Mutation trials for an antibody Fv against a Se/S carrier protein-like domain

The surface covered by this binder is a compact patch where helices meet a loop on a small bacterial domain. The helices supply several acidic residues, a lysine and a tryptophan, and the loop adds another aspartate, two neighbouring prolines and a second tryptophan. The target is a putative Se/S carrier protein-like domain-containing protein from Eubacteriales, and the sequence used may be one domain of it. The binder is an antibody Fv, a VH paired with a VL. Structures and outcomes alike were computed, with the effects read from interface scores; nothing here was measured at the bench.

Target sequence: MKQSRMILCRSQSEALLLSRKLSACGIDARLARPPRSPKVRSCSWGLEIETQASDWAADCLADMPPDVWSWEDGG

Starting binder, VH then VL: VH: EVQLVESGPALVKPTQTLTLTCSFSGFSLSTDGIRVSWIRQPPGKALEWLALINFNESNVYITYSSSLKTRLTISKDTSKSQVVLTMTNMDPVDTATYYCARIERDPVTKRLYIDLWGRGTLVTVSS VL: QPVLTQPPSASGTPGQRVTISCSGSSSNIGANSVSWYQQVPGTAPKLLIYGNNKRPSGVPDRFSGSKSATSASLAISGLQSEDEADYYCAARDDSFPFVWVFGGGTKLTVL

Here is the predicted structure of the unmutated complex.
Amino acid sequence: MKQSRMILCRSQSEALLLSRKLSACGIDARLARPPRSPKVRSCSWGLEIETQASDWAADCLADMPPDVWSWEDGG
Amino acid sequence: EVQLVESGPALVKPTQTLTLTCSFSGFSLSTDGIRVSWIRQPPGKALEWLALINFNESNVYITYSSSLKTRLTISKDTSKSQVVLTMTNMDPVDTATYYCARIERDPVTKRLYIDLWGRGTLVTVSS
Amino acid sequence: QPVLTQPPSASGTPGQRVTISCSGSSSNIGANSVSWYQQVPGTAPKLLIYGNNKRPSGVPDRFSGSKSATSASLAISGLQSEDEADYYCAARDDSFPFVWVFGGGTKLTVL
Repeated sequence: MKQSRMILCRSQSEALLLSRKLSACGIDARLARPPRSPKVRSCSWGLEIETQASDWAADCLADMPPDVWSWEDGG
Repeated sequence: EVQLVESGPALVKPTQTLTLTCSFSGFSLSTDGIRVSWIRQPPGKALEWLALINFNESNVYITYSSSLKTRLTISKDTSKSQVVLTMTNMDPVDTATYYCARIERDPVTKRLYIDLWGRGTLVTVSS
Repeated sequence: QPVLTQPPSASGTPGQRVTISCSGSSSNIGANSVSWYQQVPGTAPKLLIYGNNKRPSGVPDRFSGSKSATSASLAISGLQSEDEADYYCAARDDSFPFVWVFGGGTKLTVL
């Protein structure tokens, strides 16, 4: 299992918003450019978190619209 | 049947630490976890969210109300099917009915909601 | 002070339709789903509506919820004397992540 995992966001401003939300839930997230892939748009930004925080991060972001964020690795 | 029951002292003096226990039954610890919140209600006033603990066999995650976080500690004891809240430096304004509540995830929309409340326990803070 | 604004009281006669409003902001109702709770005096709150408009099993279909922009509404049709209770709206608020904010409650009287 990878030690870290990335949340994809549509923009840097959304990534910063979600980072603040995650921080309030006790999840440290590092803002980063996602690796290049067919599913990653040029304006995409990512948030790296520890893999073991994945389920809690999903709870923390549960009310966000479904198209605001996704797992970079497909879930 | 799923139940949550709060227990703790009915009377606390100012400056003392309050300890409340939420005993839960009728639902099992799963890999998806259990989400328990504490919420209080001063007499005749609005509900105020205090804290949440989300836990399973491997992981524990905790959040607190930002205004009260320095006074609150929430923990679990899975062997007793209990969640415990402590609140330090109690003051008469903290007089309230304290509820524990379960937060569930809608399996379709994945959104969270409070689905079940305990009966509550009244805590009076008086000198 | 409650973050969400509800009228402090509402009233109706048996058989009527009553609505209870809940006003919030872009960070709570505007961004997150709304739930509604019924509290009969002397008892704990009970879930009435979740996910803006969904009823859990056992809640009569005369209870309905809706959301528009930063406001939500609970409607009770076919009002009955047993509906006399306090009603609270609730939502998460993104200003204080993982904080549940509540309305001040509406005391519904059945005349």

Numbering runs sequentially along each chain and does not follow an antibody scheme. Binder residues carry the prefix H: or L:, and target residues are called target residues. Each trial was compared with the template, meaning the best design so far. The starting design was the first template, and the modelling gave it no docked arrangement that could be trusted.

Trial 1 tested H:L112->A, in CDR-H3. The variant scored below the template, so the leucine stayed. Neither version gave a reliable pose, so no contacts can explain the result. The mutation does remove much of a greasy side chain, and that loss of bulk may have been what hurt.

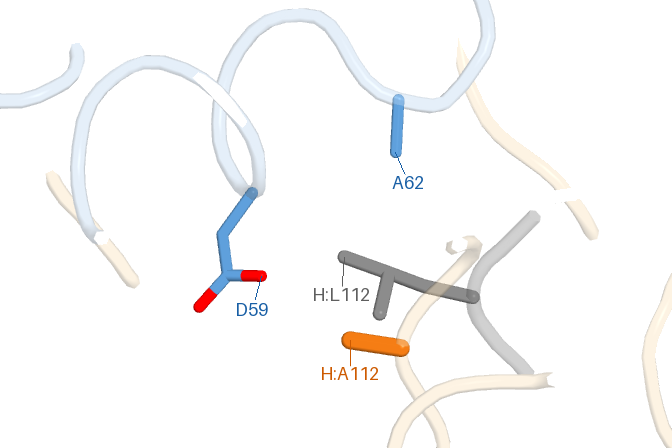
H:L112->A, with the old side chain in gray, the new one in orange and target residues D59 and A62 in blue. Dashes in these pictures mark polar contacts in a single prediction; only those that persist from model to model count as bonds in the text.

Trial 2 tested H:R111->N, one position earlier in the same loop. It scored above the template and became the new one. The arginine had no dependable pose to compare with, whereas the asparagine was modelled with a hydrogen bond to target D63. A short polar side chain suits that aspartate, though the contacts cannot say why arginine, which could also pair with an acid, did less well.

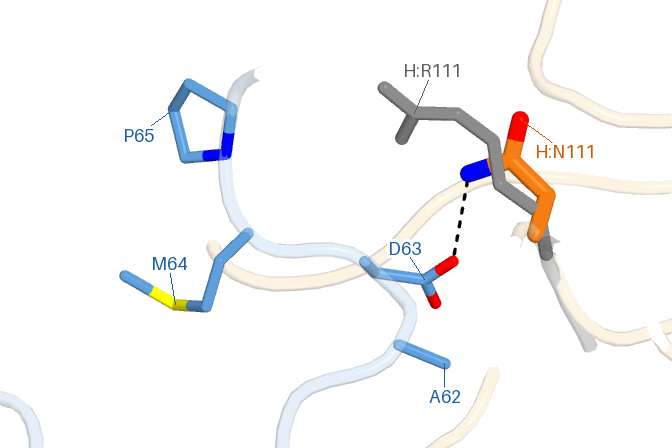
H:R111->N, shown with target residues A62, D63, M64 and P65.

Trial 3 tested H:K110->R, again in CDR-H3. The mutation was predicted to strengthen binding and was carried forward. The lysine had only brushed target A62. The arginine lay against target P66 and W69 and hydrogen-bonded to the backbone of both. Charge is the same in the two residues, so the likely gain is arginine's broader, flatter end group, which can stack and hydrogen-bond at once. Elsewhere, H:R105 lost a hydrogen bond to the backbone of target A58, while H:N111 gained a backbone-to-backbone bond with target A62.

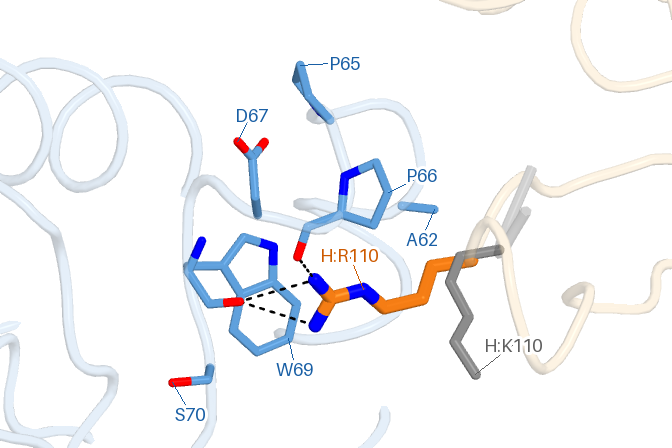
H:K110->R, shown with target residues A62, P65, P66, D67, W69 and S70.

Trial 4 moved to the light chain with L:F98->L, in CDR-L3. Its score was level with the template's, and the phenylalanine was kept. That ring had rested on target C25, W56, D59 and C60; the leucine made only slight contact with D59 and C60. Losing so much contact without a change in score suggests that this ring contributed little to the prediction at this stage.

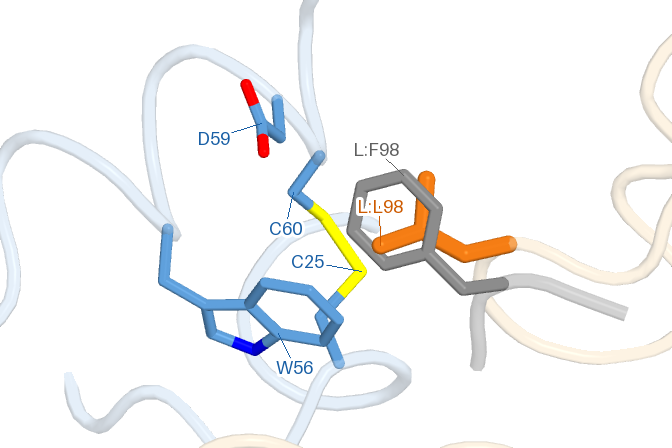
L:F98->L, shown with target residues C25, W56, D59 and C60.

Trial 5 tested L:S33->D, in CDR-L1. It scored far below the template and was dropped. The serine had sat against target D63, hydrogen-bonding to it through both its side chain and its backbone. With aspartate there, the modelling no longer produced a dependable pose. The probable cause is repulsion, since the mutation puts a second negative charge beside target D63.

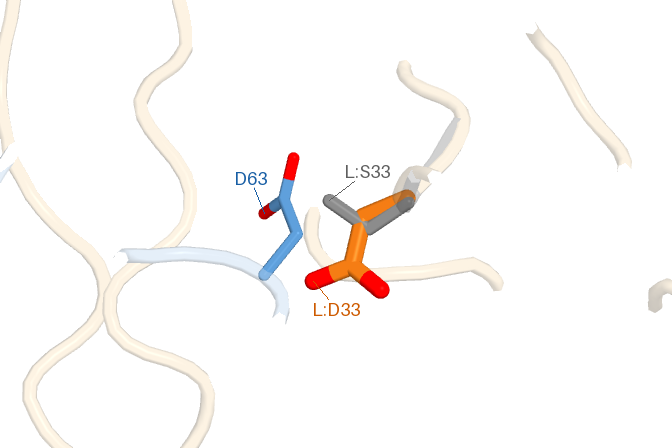
L:S33->D, with the variant laid onto the earlier design's pose beside target D63.

Trial 6 tested H:T109->I, at the CDR-H3 position just before the arginine. There was no real difference in score, and the threonine remained. It had touched target A62 and M64 only lightly, and isoleucine did much the same while also reaching P66. The backbone hydrogen bond from L:S33 to target D63 disappeared. Extra greasy surface appears to earn little where contact is this thin.

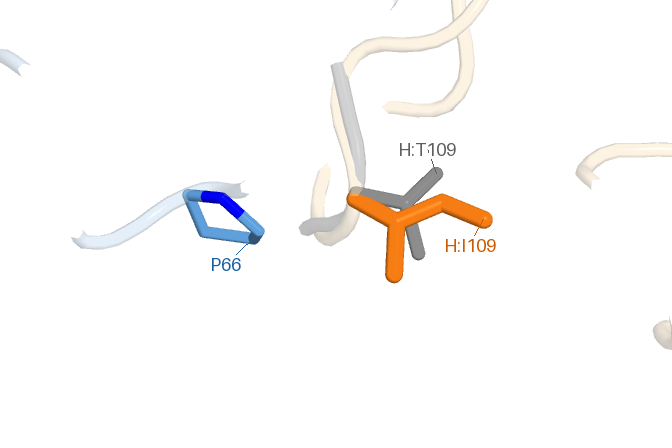
H:T109->I, shown with target residue P66.

Trial 7 tested H:R110->G, at the position changed in trial 3. This was predicted to weaken binding severely, and the arginine was retained. Its contacts with target P66 and W69 all came from the side chain, which glycine lacks, and the variant had no trustworthy pose. Loss of that side chain is the natural explanation.

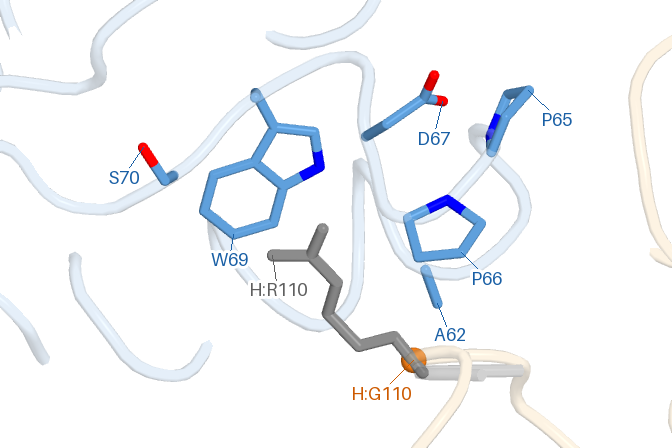
H:R110->G, with the variant laid onto the earlier design's pose near target residues A62, P65, P66, D67, W69 and S70.

Trial 8 tested L:D94->N, in CDR-L3. The variant scored below the template and was not kept. The aspartate had formed a salt bridge with target K21. Asparagine, similar in size but uncharged, turned instead to target D63, packing on it and hydrogen-bonding to it. Losing the charge pairing with the lysine is the likeliest reason for the drop. Other contacts went too, including a hydrogen bond from L:N32 to target K21 and the backbone pairing of H:N111 with target A62.

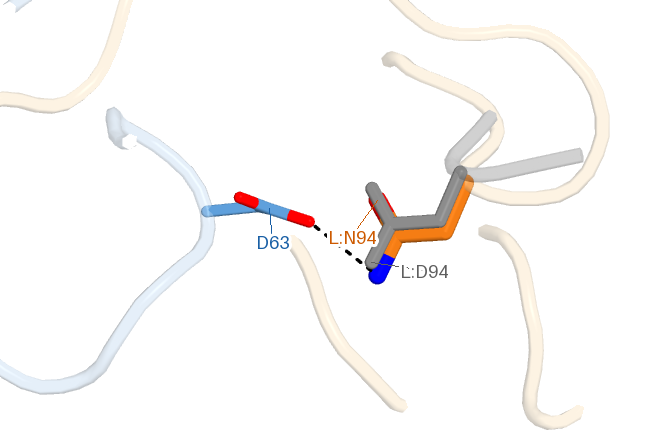
L:D94->N, with the old binder laid onto the new pose beside target D63.

Trial 9 tested H:L112->I, returning to the position of trial 1. It scored above the template and replaced it. Both side chains packed on target D59 and A62, so the greasy contact was preserved. What appeared was a backbone hydrogen bond from position 112 to target D63, along with a backbone pairing between H:R110 and D63 and a backbone bond from H:G33 to target D55. In exchange, H:N111 lost its backbone bond with target A62 and L:R92 lost a salt bridge with D63. The gain may therefore owe more to a small shift of the loop than to the side chain itself.

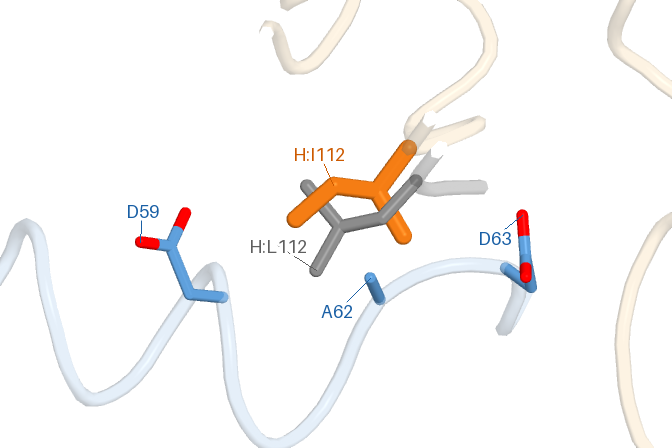
H:L112->I, shown with target residues D59, A62 and D63.

Trial 10 tested L:F98->W, at the position of trial 4. Tryptophan was expected to hurt, and the phenylalanine stayed. The larger ring did cover more of the target, adding C25 and C60 to W56 and D59. Across the interface, however, H:R35 lost its salt bridge with target D55, and H:N54 and H:G33 lost hydrogen bonds to it. The extra bulk may have shifted the binder away from these polar contacts.

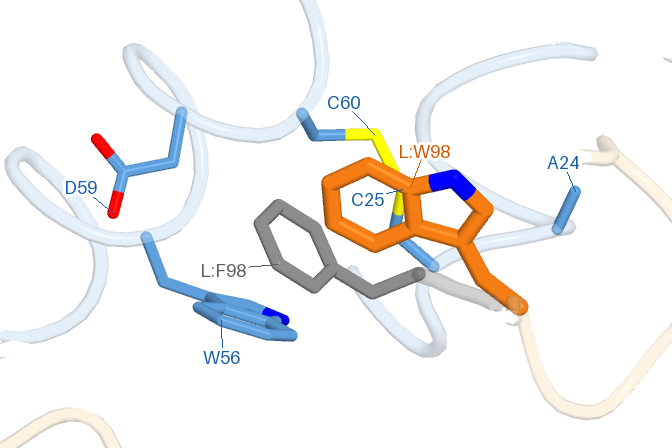
L:F98->W, with the old binder laid onto the new pose near target residues A24, C25, W56, D59 and C60.

Trial 11 repeated H:R110->G on the newer template. The score again fell below the template's, though less steeply than in trial 7. Glycine kept the backbone pairing with target D63 but gave up the side chain's hydrogen bonds to the backbone of target M64, P65 and W69 and its packing on P66 and W69. The contacts of H:G33, H:R35 and H:N54 with target D55 were lost as well. The missing side chain remains the simplest explanation.

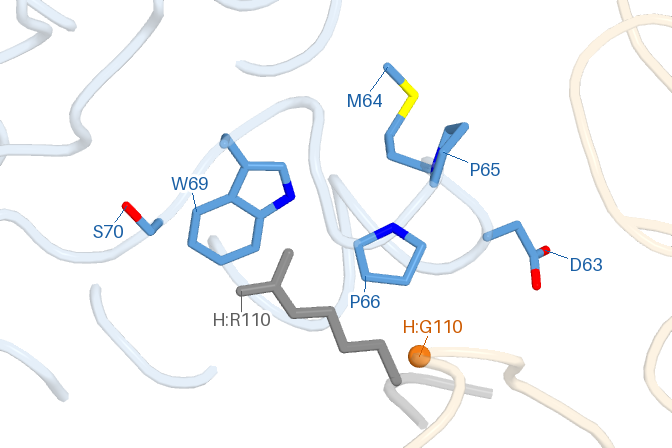
H:R110->G on the newer template, shown with target residues D63, M64, P65, P66, W69 and S70.

Trial 12 tested H:S58->N, in CDR-H2. The score hardly moved, and the serine was kept. It had no lasting contact with the target, and the longer asparagine just grazed target Q52. So slight a contact fits the flat result.

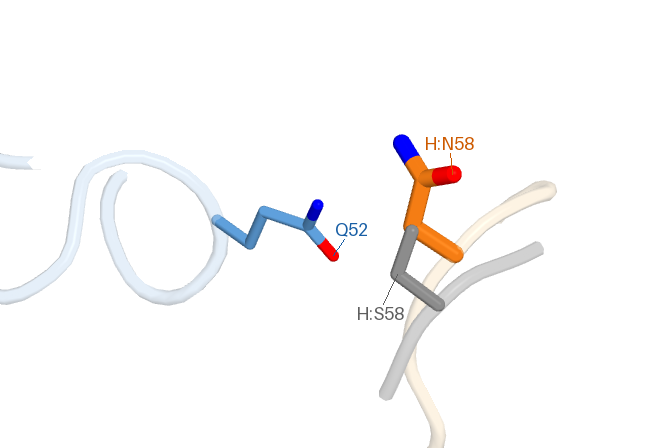
H:S58->N, shown with target residue Q52.

Trial 13 tested L:R92->K, in CDR-L3. It came out even with the template, which was left unchanged. Arginine's side chain had hydrogen-bonded to the backbone of target D59 and C60; lysine kept only the bond at C60, while L:N32 now packed on target D63. Both residues are positively charged and still reach this backbone, which may be why the swap was tolerated.

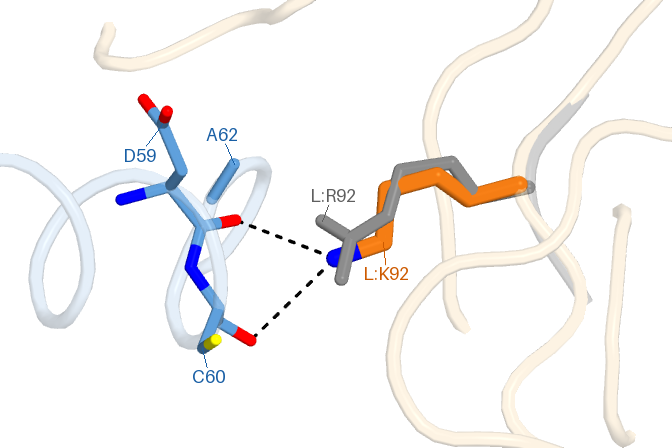
L:R92->K, shown with target residues D59, C60 and A62.

Trial 14 tested H:S58->T, at the position of trial 12. Once more the scores were about equal, and the serine stayed. Neither side chain held a steady contact with the target, so little effect would be expected. The one change noted was distant: L:F98 also packed on target C60.

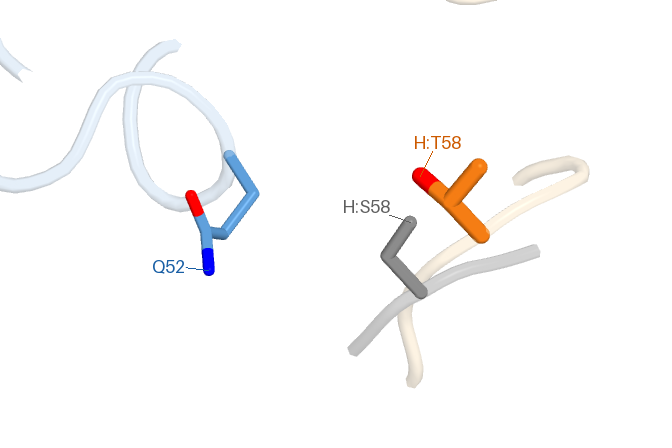
H:S58->T, shown with target residue Q52.

Trial 15 tested H:R110->L. It was predicted to weaken binding, so the arginine stayed. Leucine preserved the backbone pairing with target D63, but the side chain's hydrogen bonds and its packing on target P66 and W69 were gone. H:R35 and H:N54 also lost their contacts with target D55. Leucine has bulk but no polar group, which suggests that bulk alone cannot do arginine's job here.

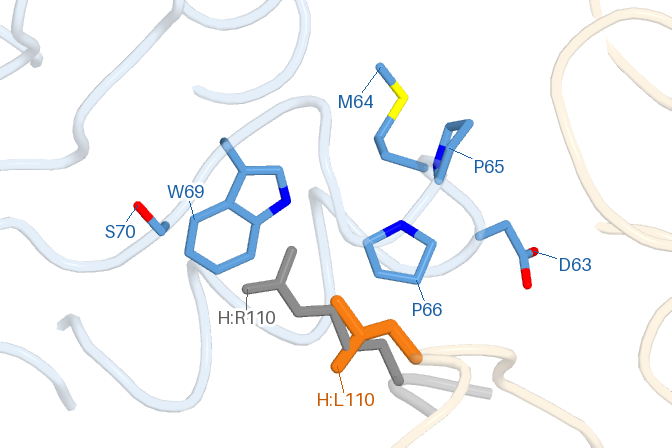
H:R110->L, shown with target residues D63, M64, P65, P66, W69 and S70.

Trial 16 tested H:D32->F, in CDR-H1. The result was neutral, and the template stood. The aspartate lay close to target D55, an unfavourable pairing of like charges. Phenylalanine removed that clash but found no steady contact of its own, so relief from repulsion brought no visible benefit.

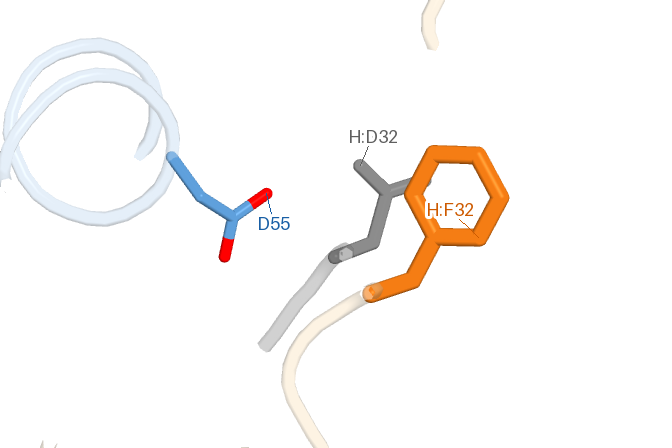
H:D32->F, shown with target residue D55.

The best design overall was the template set in trial 9, which carries H:K110->R/R111->N/L112->I. It scored far above the starting design, and its modelled interface is held with moderate confidence.

Final binder, VH then VL: VH: EVQLVESGPALVKPTQTLTLTCSFSGFSLSTDGIRVSWIRQPPGKALEWLALINFNESNVYITYSSSLKTRLTISKDTSKSQVVLTMTNMDPVDTATYYCARIERDPVTRNIYIDLWGRGTLVTVSS VL: QPVLTQPPSASGTPGQRVTISCSGSSSNIGANSVSWYQQVPGTAPKLLIYGNNKRPSGVPDRFSGSKSATSASLAISGLQSEDEADYYCAARDDSFPFVWVFGGGTKLTVL

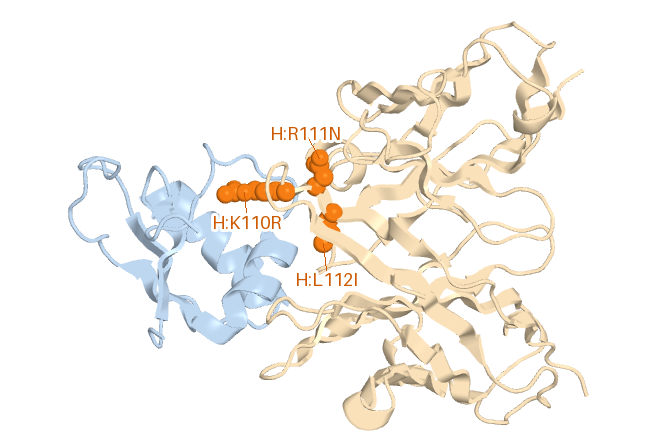
The whole final complex, with the target in pale blue, the binder in pale orange and the side chains that differ from the start as orange spheres.

What this target wants, as far as the predictions go, is a CDR-H3 that fits its loop closely. They favor arginine at H:110, where a side chain can both hydrogen-bond to the loop backbone and lie on target P66 and W69; lysine, glycine and leucine all scored lower. At H:111 they favor a short polar asparagine facing target D63 over arginine, on the strength of one comparison. At H:112 they favor a greasy side chain of fair size, with isoleucine above leucine and alanine below leucine, though alanine was tried only on the starting design.

On the light chain, the predictions favor a small, uncharged polar residue at L:33 beside target D63, and an acid at L:94 to pair with target K21. At L:98, phenylalanine and leucine scored alike while tryptophan did worse, so extra bulk is best avoided. A positive residue at L:92 is a reasonable choice, although only arginine and lysine were compared. H:32, H:58 and H:109 look tolerant of the changes tried.

The final model also has H:R35 and H:R105 forming salt bridges with target D55 and D59, with H:N54 hydrogen-bonding to both. None of these three was mutated, so their importance is inferred from the contacts alone. The main things to avoid are a new negative charge against target D63 and the loss of the arginine at H:110.